# Reading an antibody interface on a frog CARD protein

A glutamate sits just short of the target's C-terminus, at the end of a helix, and the starting antibody curls a heavy-chain loop around it. The target is apoptosis-associated speck-like protein containing a CARD, from the Hyloidea frogs, and the sequence may represent just one domain. The binder is an antibody Fv with a heavy chain (HC) and a light chain (LC).

Target sequence: MSGYTSQETTKMEDQGAAAGDENHFVDEHRTELIQRVTLVSPILDDLLQLRLLTCEAYNKVRRIQTSEDQMRELYDYVNSWGSKDKDKFLQSLIKHNSPLIRDLEGS

Starting Fv: VH: EVQLVESGGGLVQPGGSLRLSCAASGFTFRYSSAHWVRQAPGKGLEWVASIYLSSGDTYYADSVKGRFTISADTSKNTAYLQMNSLRAEDTAVYYCARESPPRPGSLVIKSYYWGQGTLVTVSS VL: DIQMTQSPSSLSASVGDRVTITCRASQDIGFLLAWYQQKPGKAPKLLIYSADRLYSGVPSRFSGSRSGTDFTLTISSLQPEDFATYYCQQFDIVTRIRTFGQGTKVEIK

The predicted pose of the binder on its target:
């Protein structure tokens, strides 16, 4: 069987996000987080340290002028993350944007 | 009425095994989690293990890793703790707790329940 | 590993007193801290979650607060049924590890 192109499979089963069930918090509140998170740089720093962003992705988002568009670009990466990686993003949100996260939890 | 009933406790020799059960009645939630928390005689509370029923993910305290296994049977609305290689320091009342957030990853607690505990005694 | 340092280990108080119990986390845990009440021979009961949110059915004399890594449970006017042991518990959302403080026994004076 040498020389055949192997089929790619998507490994989304253990992630929990959007698997026909209720979404992860960061997916459920995507629009509110894009609109209301203003302290984006500390979140990007955490995600780089956790190796959830490459240096290239980190720099690309950092160069964007508005916080809303930074968050919008960040979600292009977040969409491919599993549930455990989204937990790390949520931890960073709690750390740097605590009042917003508390408000979105339905207070 | 919601009830959690632990069972399976008893006297066992060091190196032995026990399986604890936590049967829930009066609720089933897709996104519930089950937890085991123990309390040695005269001591404080210690978290032991958790299972998240929607994903099947399991988590353990370092003190029990490799020896204890948490599992669940959703058709019986029951969580289990398989305890192997028991030691004297595992002697405790073992409580089952269930919590049910409204969605995965939520920090809001919709429902939260504890059982009355089952005693495990590990001694020669 | 996150350590929770709870103080005091015990206190004596009278009915009507304001009681304050503290927990300090060894590192930043955000607002992910709960307070439990336990009476002898009984299972613990959740009082406060997310540092300051009152669980359903818990009397309003109980409140929680956070300042950085310091967390406080306050009972504004102690009642006879409040004599118990209180525990804080942190939750690490990434590791899913939970850690209790060592407890505070509130005794009748």
């Amino acid at each position: 069987m040498s020389g055949y192109t192997s089929q790619e499979t998507t490994k989304m089963e253990d992630q929990g996000a959007a698997a026909g069930d209720e979404n992860h918090f960061v997916d459920e509140h995507r629009t509110e987080l894009i609109q209301r998170v203003t302290l984006v740089s500390p979140i990007l720093d955490d995600l780089l340290q956790l190796r959830l962003l490459t240096c290239e992705a980190y720099n690309k988002v950092r160069r964007i002028q508005t916080s809303e568009d930074q968050m919008r670009e960040l979600y292009d990466y977040v969409n491919s993350w599993g549930s455990k990686d989204k937990d790390k993003f949520l931890q960073s949100l709690i750390k740097h944007n605590s009042p917003l996260i508390r408000d979105l939890e339905g207070s | 009425e919601v009830q959690l009933v632990e069972s399976g406790g008893g006297l066992v020799q060091p190196g032995g095994s026990l399986r604890l059960s936590c049967a829930a009645s009066g609720f089933t939630f897709r996104y519930s989690s089950a937890h085991w928390v123990r309390q040695a005689p005269g001591k404080g509370l210690e978290w032991v293990a958790s299972i998240y029923l929607s994903s099947g993910d399991t988590y353990y305290a370092d003190s029990v890793k490799g020896r204890f296994t948490i599992s669940a049977d959703t058709s019986k609305n029951t969580a289990y703790l398989q305890m192997n290689s028991l030691r004297a320091e595992d002697t405790a009342v073992y409580y089952c707790a269930r919590e049910s957030p409204p969605r995965p990853g939520s920090l809001v607690i919709k429902s939260y329940y504890w059982g009355q505990g089952t005693l495990v005694t590990v001694s020669s | 590993d996150i350590q929770m340092t709870q103080s005091p280990s015990s206190l004596s108080a009278s009915v009507g007193d304001r009681v304050t119990i503290t927990c300090r986390a060894s590192q930043d845990i955000g607002f992910l801290l709960a307070w439990y009440q336990q009476k002898p021979g009984k299972a613990p009961k959740l009082l406060i979650y997310s540092a300051d949110r009152l669980y359903s059915g818990v009397p309003s004399r109980f409140s929680g607060s956070r300042s950085g890594t310091d967390f406080t449970l306050t009972i504004s006017s102690l009642q006879p049924e409040d004599f118990a042991t209180y525990y804080c518990q942190q939750f690490d959302i990434v590791t899913r590890i939970r850690t209790f403080g060592q407890g505070t026994k509130v005794e009748i004076k």

Every structure and binding change here comes from computational prediction, with nothing measured at the bench. Numbering runs sequentially along each chain, and residues without an HC or LC label belong to the target.

That glutamate is E105, and it meets HC S106, L107 and V108 in CDR-H3. The light chain lies along the helical stretch from D87 to R102, with charged residues at either end and nonpolar ones between. Each variant makes one substitution in the running best, initially the starting Fv, and is compared with it.

## CDR-H3 and CDR-L2 at the target's C-terminus

Changing L to K at position 107 of the HC gives a large predicted loss. The leucine rests against E105 and takes part in a backbone hydrogen bond with it, whereas the lysine variant has no reliable modelled pose. A positive charge beside a glutamate looks attractive, but this spot may need leucine's nonpolar bulk more.

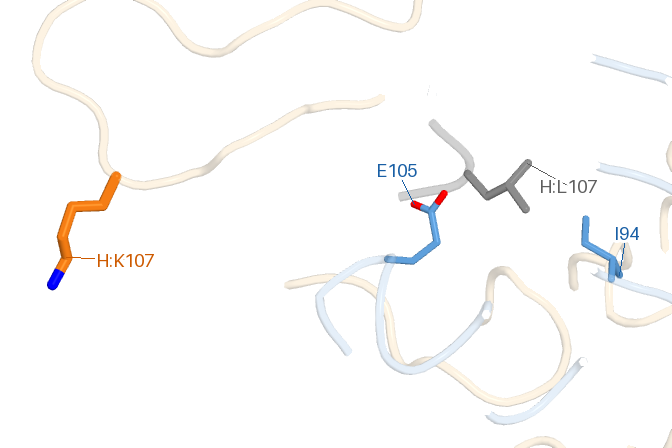
L to K at HC position 107 near target I94 and E105, with the old side chain gray, the new one orange and target residues blue. These views use one predicted model apiece and draw its polar contacts as dashes; the description keeps to bonds found in a majority of the models.

Next door, V to T at position 108 of the HC underperforms badly in silico. The valine also lies against E105, with a backbone hydrogen bond, and with threonine the complex cannot be placed confidently. The two side chains are nearly the same shape, so a plausible cost is a hydroxyl that replaces a packing methyl group without reaching a partner.

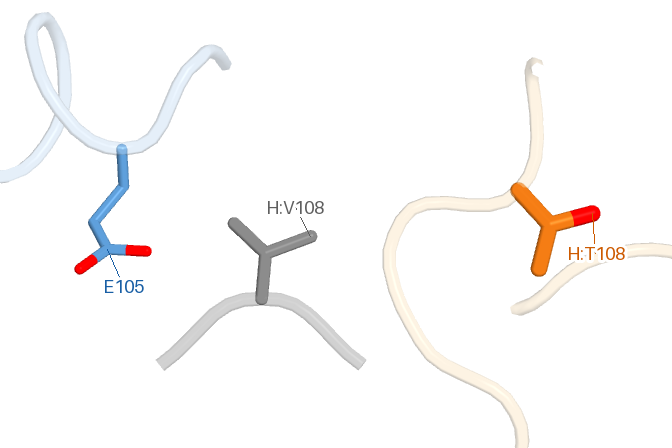
V to T at HC position 108, beside target E105.

In CDR-L2, R to Y at position 53 of the LC brings a predicted loss. The arginine hydrogen-bonds to the backbone of R102 and the terminal S107, and leans on the latter. Tyrosine removes a positive charge uncomfortably close to R102, yet yields no dependable pose. Arginine's reach and hydrogen-bond donors seem to be worth the repulsion.

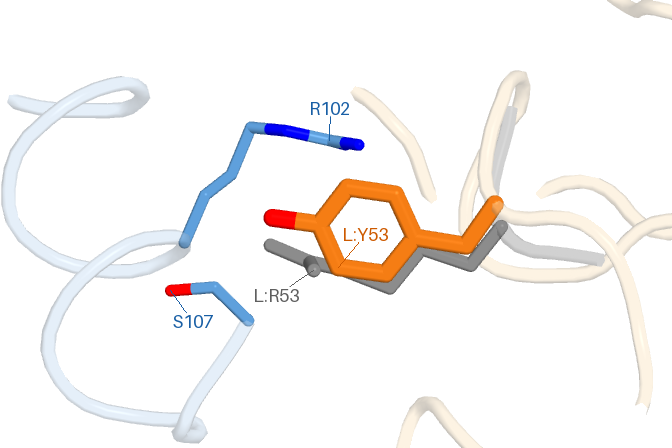
R to Y at LC position 53, with target R102 and S107.

The variant with R to H at position 103 of the HC underperforms in silico. This arginine lies against the acidic E22 and E28 and hydrogen-bonds to H29. With histidine, the binding arrangement becomes uncertain, perhaps because a shorter, mostly neutral side chain is a poorer match for an acidic patch.

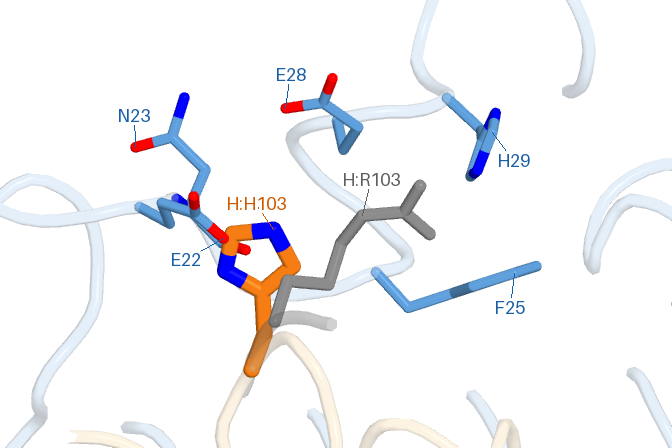
R to H at HC position 103, among target E22, N23, F25, E28 and H29.

Substituting L to T at position 107 of the HC produces a large predicted loss. As with lysine, no trustworthy pose replaces the one in which leucine sits against E105. A long charged residue and a short polar one both fare poorly, which points to a need for hydrophobic packing here.

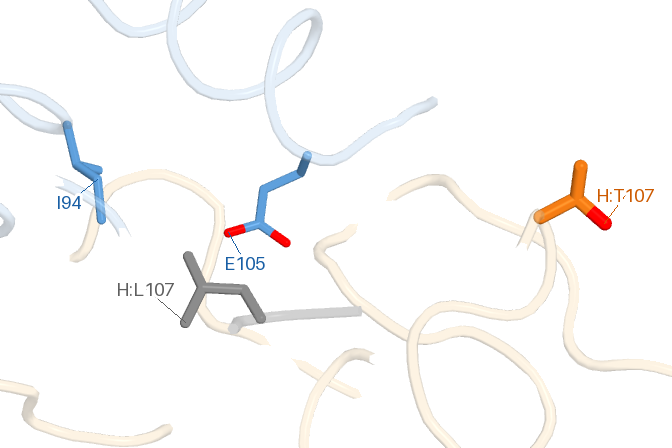
L to T at HC position 107, near target I94 and E105.

## CDR-L1, CDR-H1 and the CDR-H3 turn

With F to R at position 31 of the LC, predicted binding is about unchanged. The phenylalanine nestles against I94, I101 and R102, a natural setting for an aromatic ring. The arginine instead touches G106, and the antibody adopts a different pose, so the tie does not show that the two residues do the same job. The phenylalanine stays.

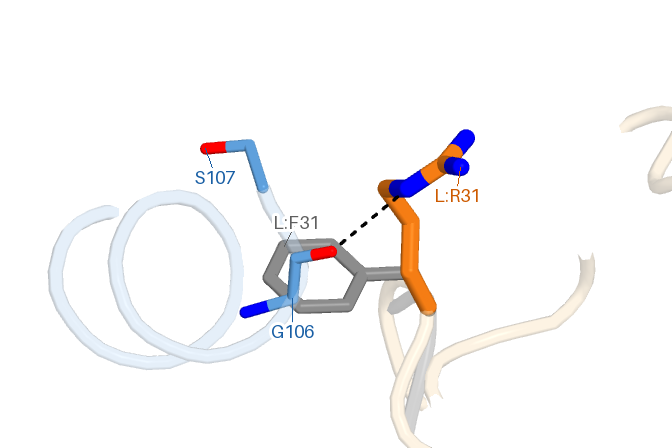
F to R at LC position 31, with target G106 and S107.

In CDR-H1, R to Y at position 30 of the HC performs about the same in silico. The arginine has no consistent target contact at this stage, and the tyrosine only grazes G16 as the pose shifts. Little appears to be given up or added, and the arginine is retained.

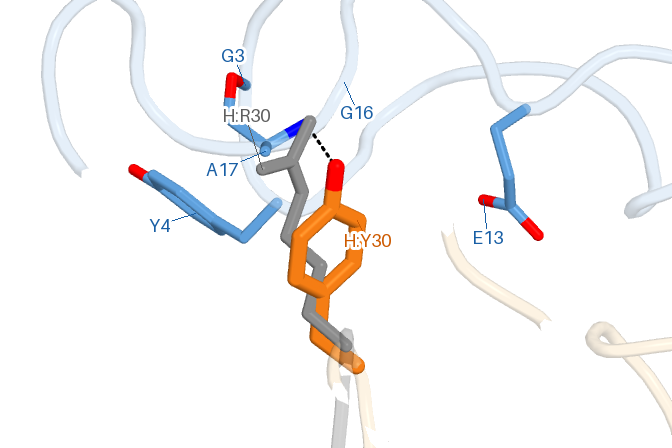
R to Y at HC position 30, near target E13, G16 and A17.

A large predicted loss follows S to G at position 106 of the HC. Serine hydrogen-bonds to E105, and the glycine variant settles into no convincing pose. A hydroxyl is a good partner for a glutamate, and glycine both removes it and loosens the backbone. Either effect could unsettle the loop.

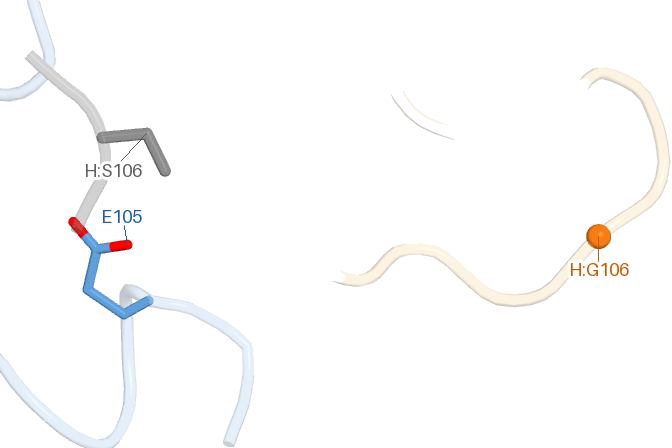
S to G at HC position 106, beside target E105.

The substitution F to S at position 29 of the HC outperforms the starting Fv in silico, and this variant becomes the running best. Neither residue keeps up any contact with the target, so contacts do not explain the gain. The pose does shift. This CDR-H1 position usually points into the antibody's own core, so a change in loop shape is one possibility.

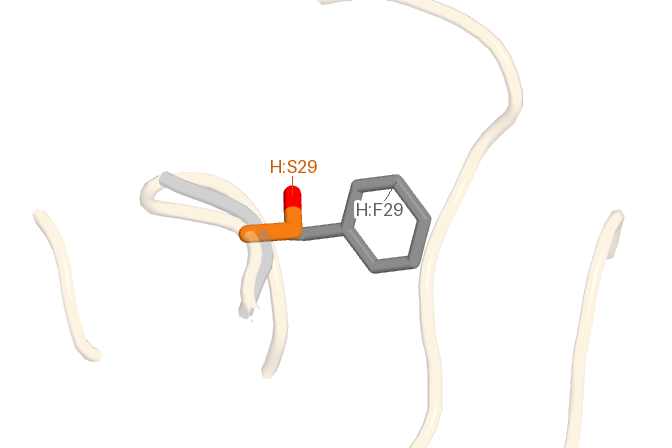
F to S at HC position 29, with no target residue close enough to draw.

On that background, G to P at position 105 of the HC gives a predicted loss and is dropped. The glycine just brushes N23 and F25, while the proline has no lasting contact. The pose moves, and although LC L32 picks up packing against I94 and LC R53 against R102, these do not compensate. Proline may restrict a turn that depends on glycine's freedom.

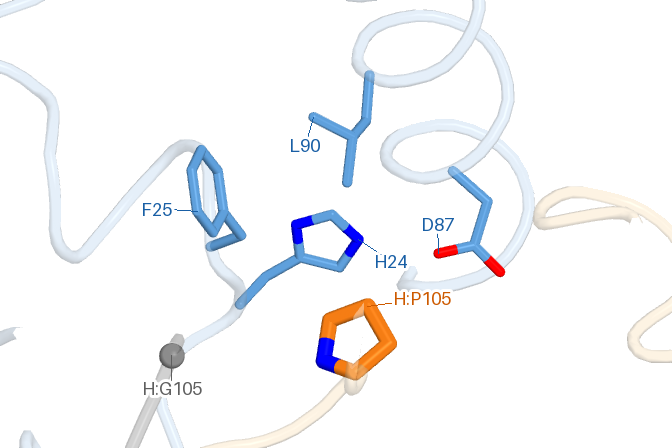
G to P at HC position 105, with target H24, F25, D87 and L90.

## CDR-L1 beside I94 and K95

Changing G to Y at position 30 of the LC gives a predicted gain, and the tyrosine joins HC S29 in the running best. Glycine only skims I94, whereas tyrosine lies against both I94 and K95 in a shifted pose. An aromatic ring can cover an isoleucine and the hydrocarbon stem of a lysine, and that added packing probably accounts for the gain.

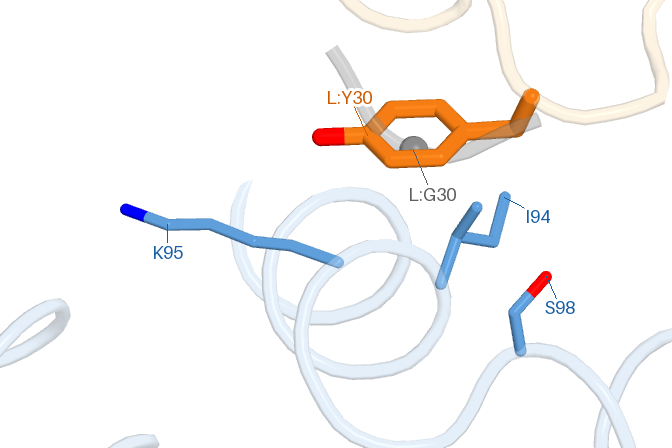
G to Y at LC position 30, with target I94, K95 and S98.

At the same site, Y to E at position 30 of the LC underperforms sharply in silico, so tyrosine remains. The ring that covered I94 and K95 is gone, and the predicted pose is no longer reliable. Glutamate could in principle pair with K95, but it would also put a charge beside the nonpolar I94. Taken together, glycine, tyrosine and glutamate suggest that this patch rewards coverage more than charge pairing.

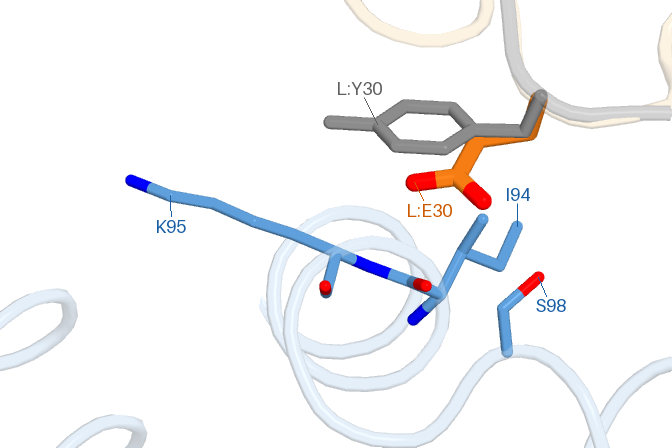
Y to E at LC position 30, with target I94, K95 and S98.

## CDR-H2 and CDR-H3

The variant with Y to E at position 52 of the HC is level with the running best in silico and is not carried forward. Neither side chain engages the target consistently. As the pose shifts, HC D57 forms a salt bridge with K84 and HC P104 settles against H24, but these additions bring no net predicted benefit.

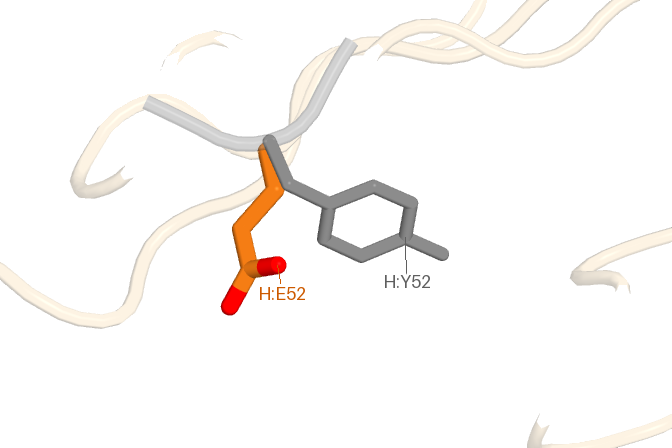
Y to E at HC position 52, with no target residue near enough to show.

Back in CDR-H3, V to R at position 108 of the HC outperforms the running best in silico and takes its place. By now the valine only packs against E105. Arginine keeps that packing and adds a hydrogen bond to the backbone of E105, while the pose shifts and LC S50 loses its own hydrogen bond to that residue.

Despite the opposite charges, the new bond is not a salt bridge. Arginine's long stem can probably supply packing while its polar end reaches a partner, a combination the short threonine may lack, though threonine was tested on an earlier background.

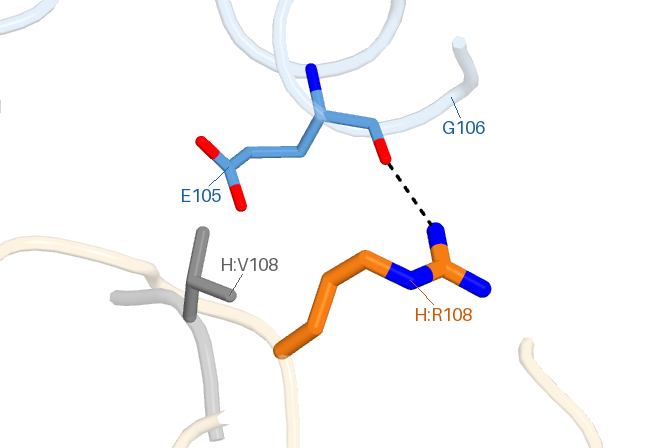
V to R at HC position 108, with target E105 and G106.

In CDR-H2, L to T at position 53 of the HC gives a predicted loss, and leucine is kept. Neither residue has a persistent target contact, and the pose shifts. The contacts leave this result unexplained.

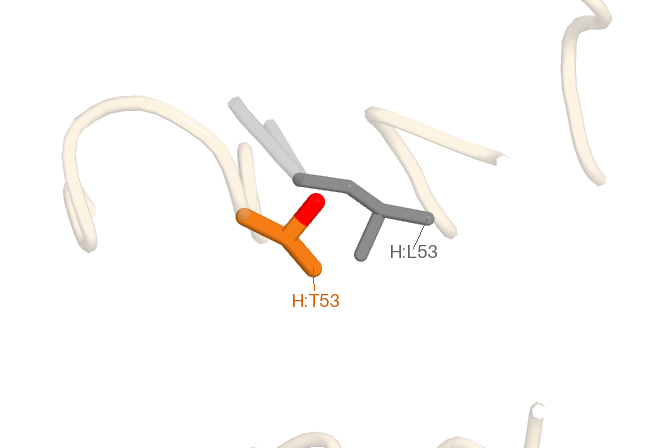
L to T at HC position 53, with no target residue within drawing range.

## The whole interface

The best design overall carries F to S at HC position 29, G to Y at LC position 30 and V to R at HC position 108. It far outperforms the starting Fv in silico, and its interface is predicted with confidence.

Final Fv: VH: EVQLVESGGGLVQPGGSLRLSCAASGFTSRYSSAHWVRQAPGKGLEWVASIYLSSGDTYYADSVKGRFTISADTSKNTAYLQMNSLRAEDTAVYYCARESPPRPGSLRIKSYYWGQGTLVTVSS VL: DIQMTQSPSSLSASVGDRVTITCRASQDIYFLLAWYQQKPGKAPKLLIYSADRLYSGVPSRFSGSRSGTDFTLTISSLQPEDFATYYCQQFDIVTRIRTFGQGTKVEIK

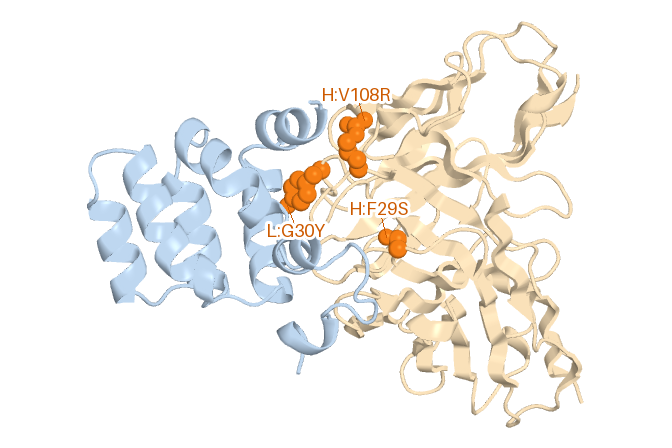
The final complex, with the target pale blue, the binder pale orange and side chains that differ from the start as orange spheres.

The predictions favor a CDR-H3 gathered around E105. That means a hydrogen-bonding serine at HC 106, a hydrophobic leucine at HC 107, which now also meets F25, and a long arginine at HC 108. HC R103 ends up in a salt bridge with E105, and HC R30 forms one with D14, although swapping the latter made little difference earlier.

On the light chain, they favor aromatic coverage around I94, with LC Y30 reaching K95 and LC F31 reaching I101 and R102. LC R53 supplies a hydrogen bond to the backbone of R102. Other contacts persist but were never varied: LC S50 and D52 engage R102, LC I93 and V94 cover K88, L90 and Q91, and LC R96 pairs with D87.

The substitutions to avoid, according to the predictions, are those that trade packing for a nearby opposite charge, as with lysine at HC 107 or glutamate at LC 30. They also disfavor threonine at HC 107 or 108, proline at HC 105, glycine at HC 106, histidine at HC 103 and tyrosine at LC 53. Residues away from the target deserve care too, since serine at HC 29 and leucine at HC 53 are both preferred without any steady contact.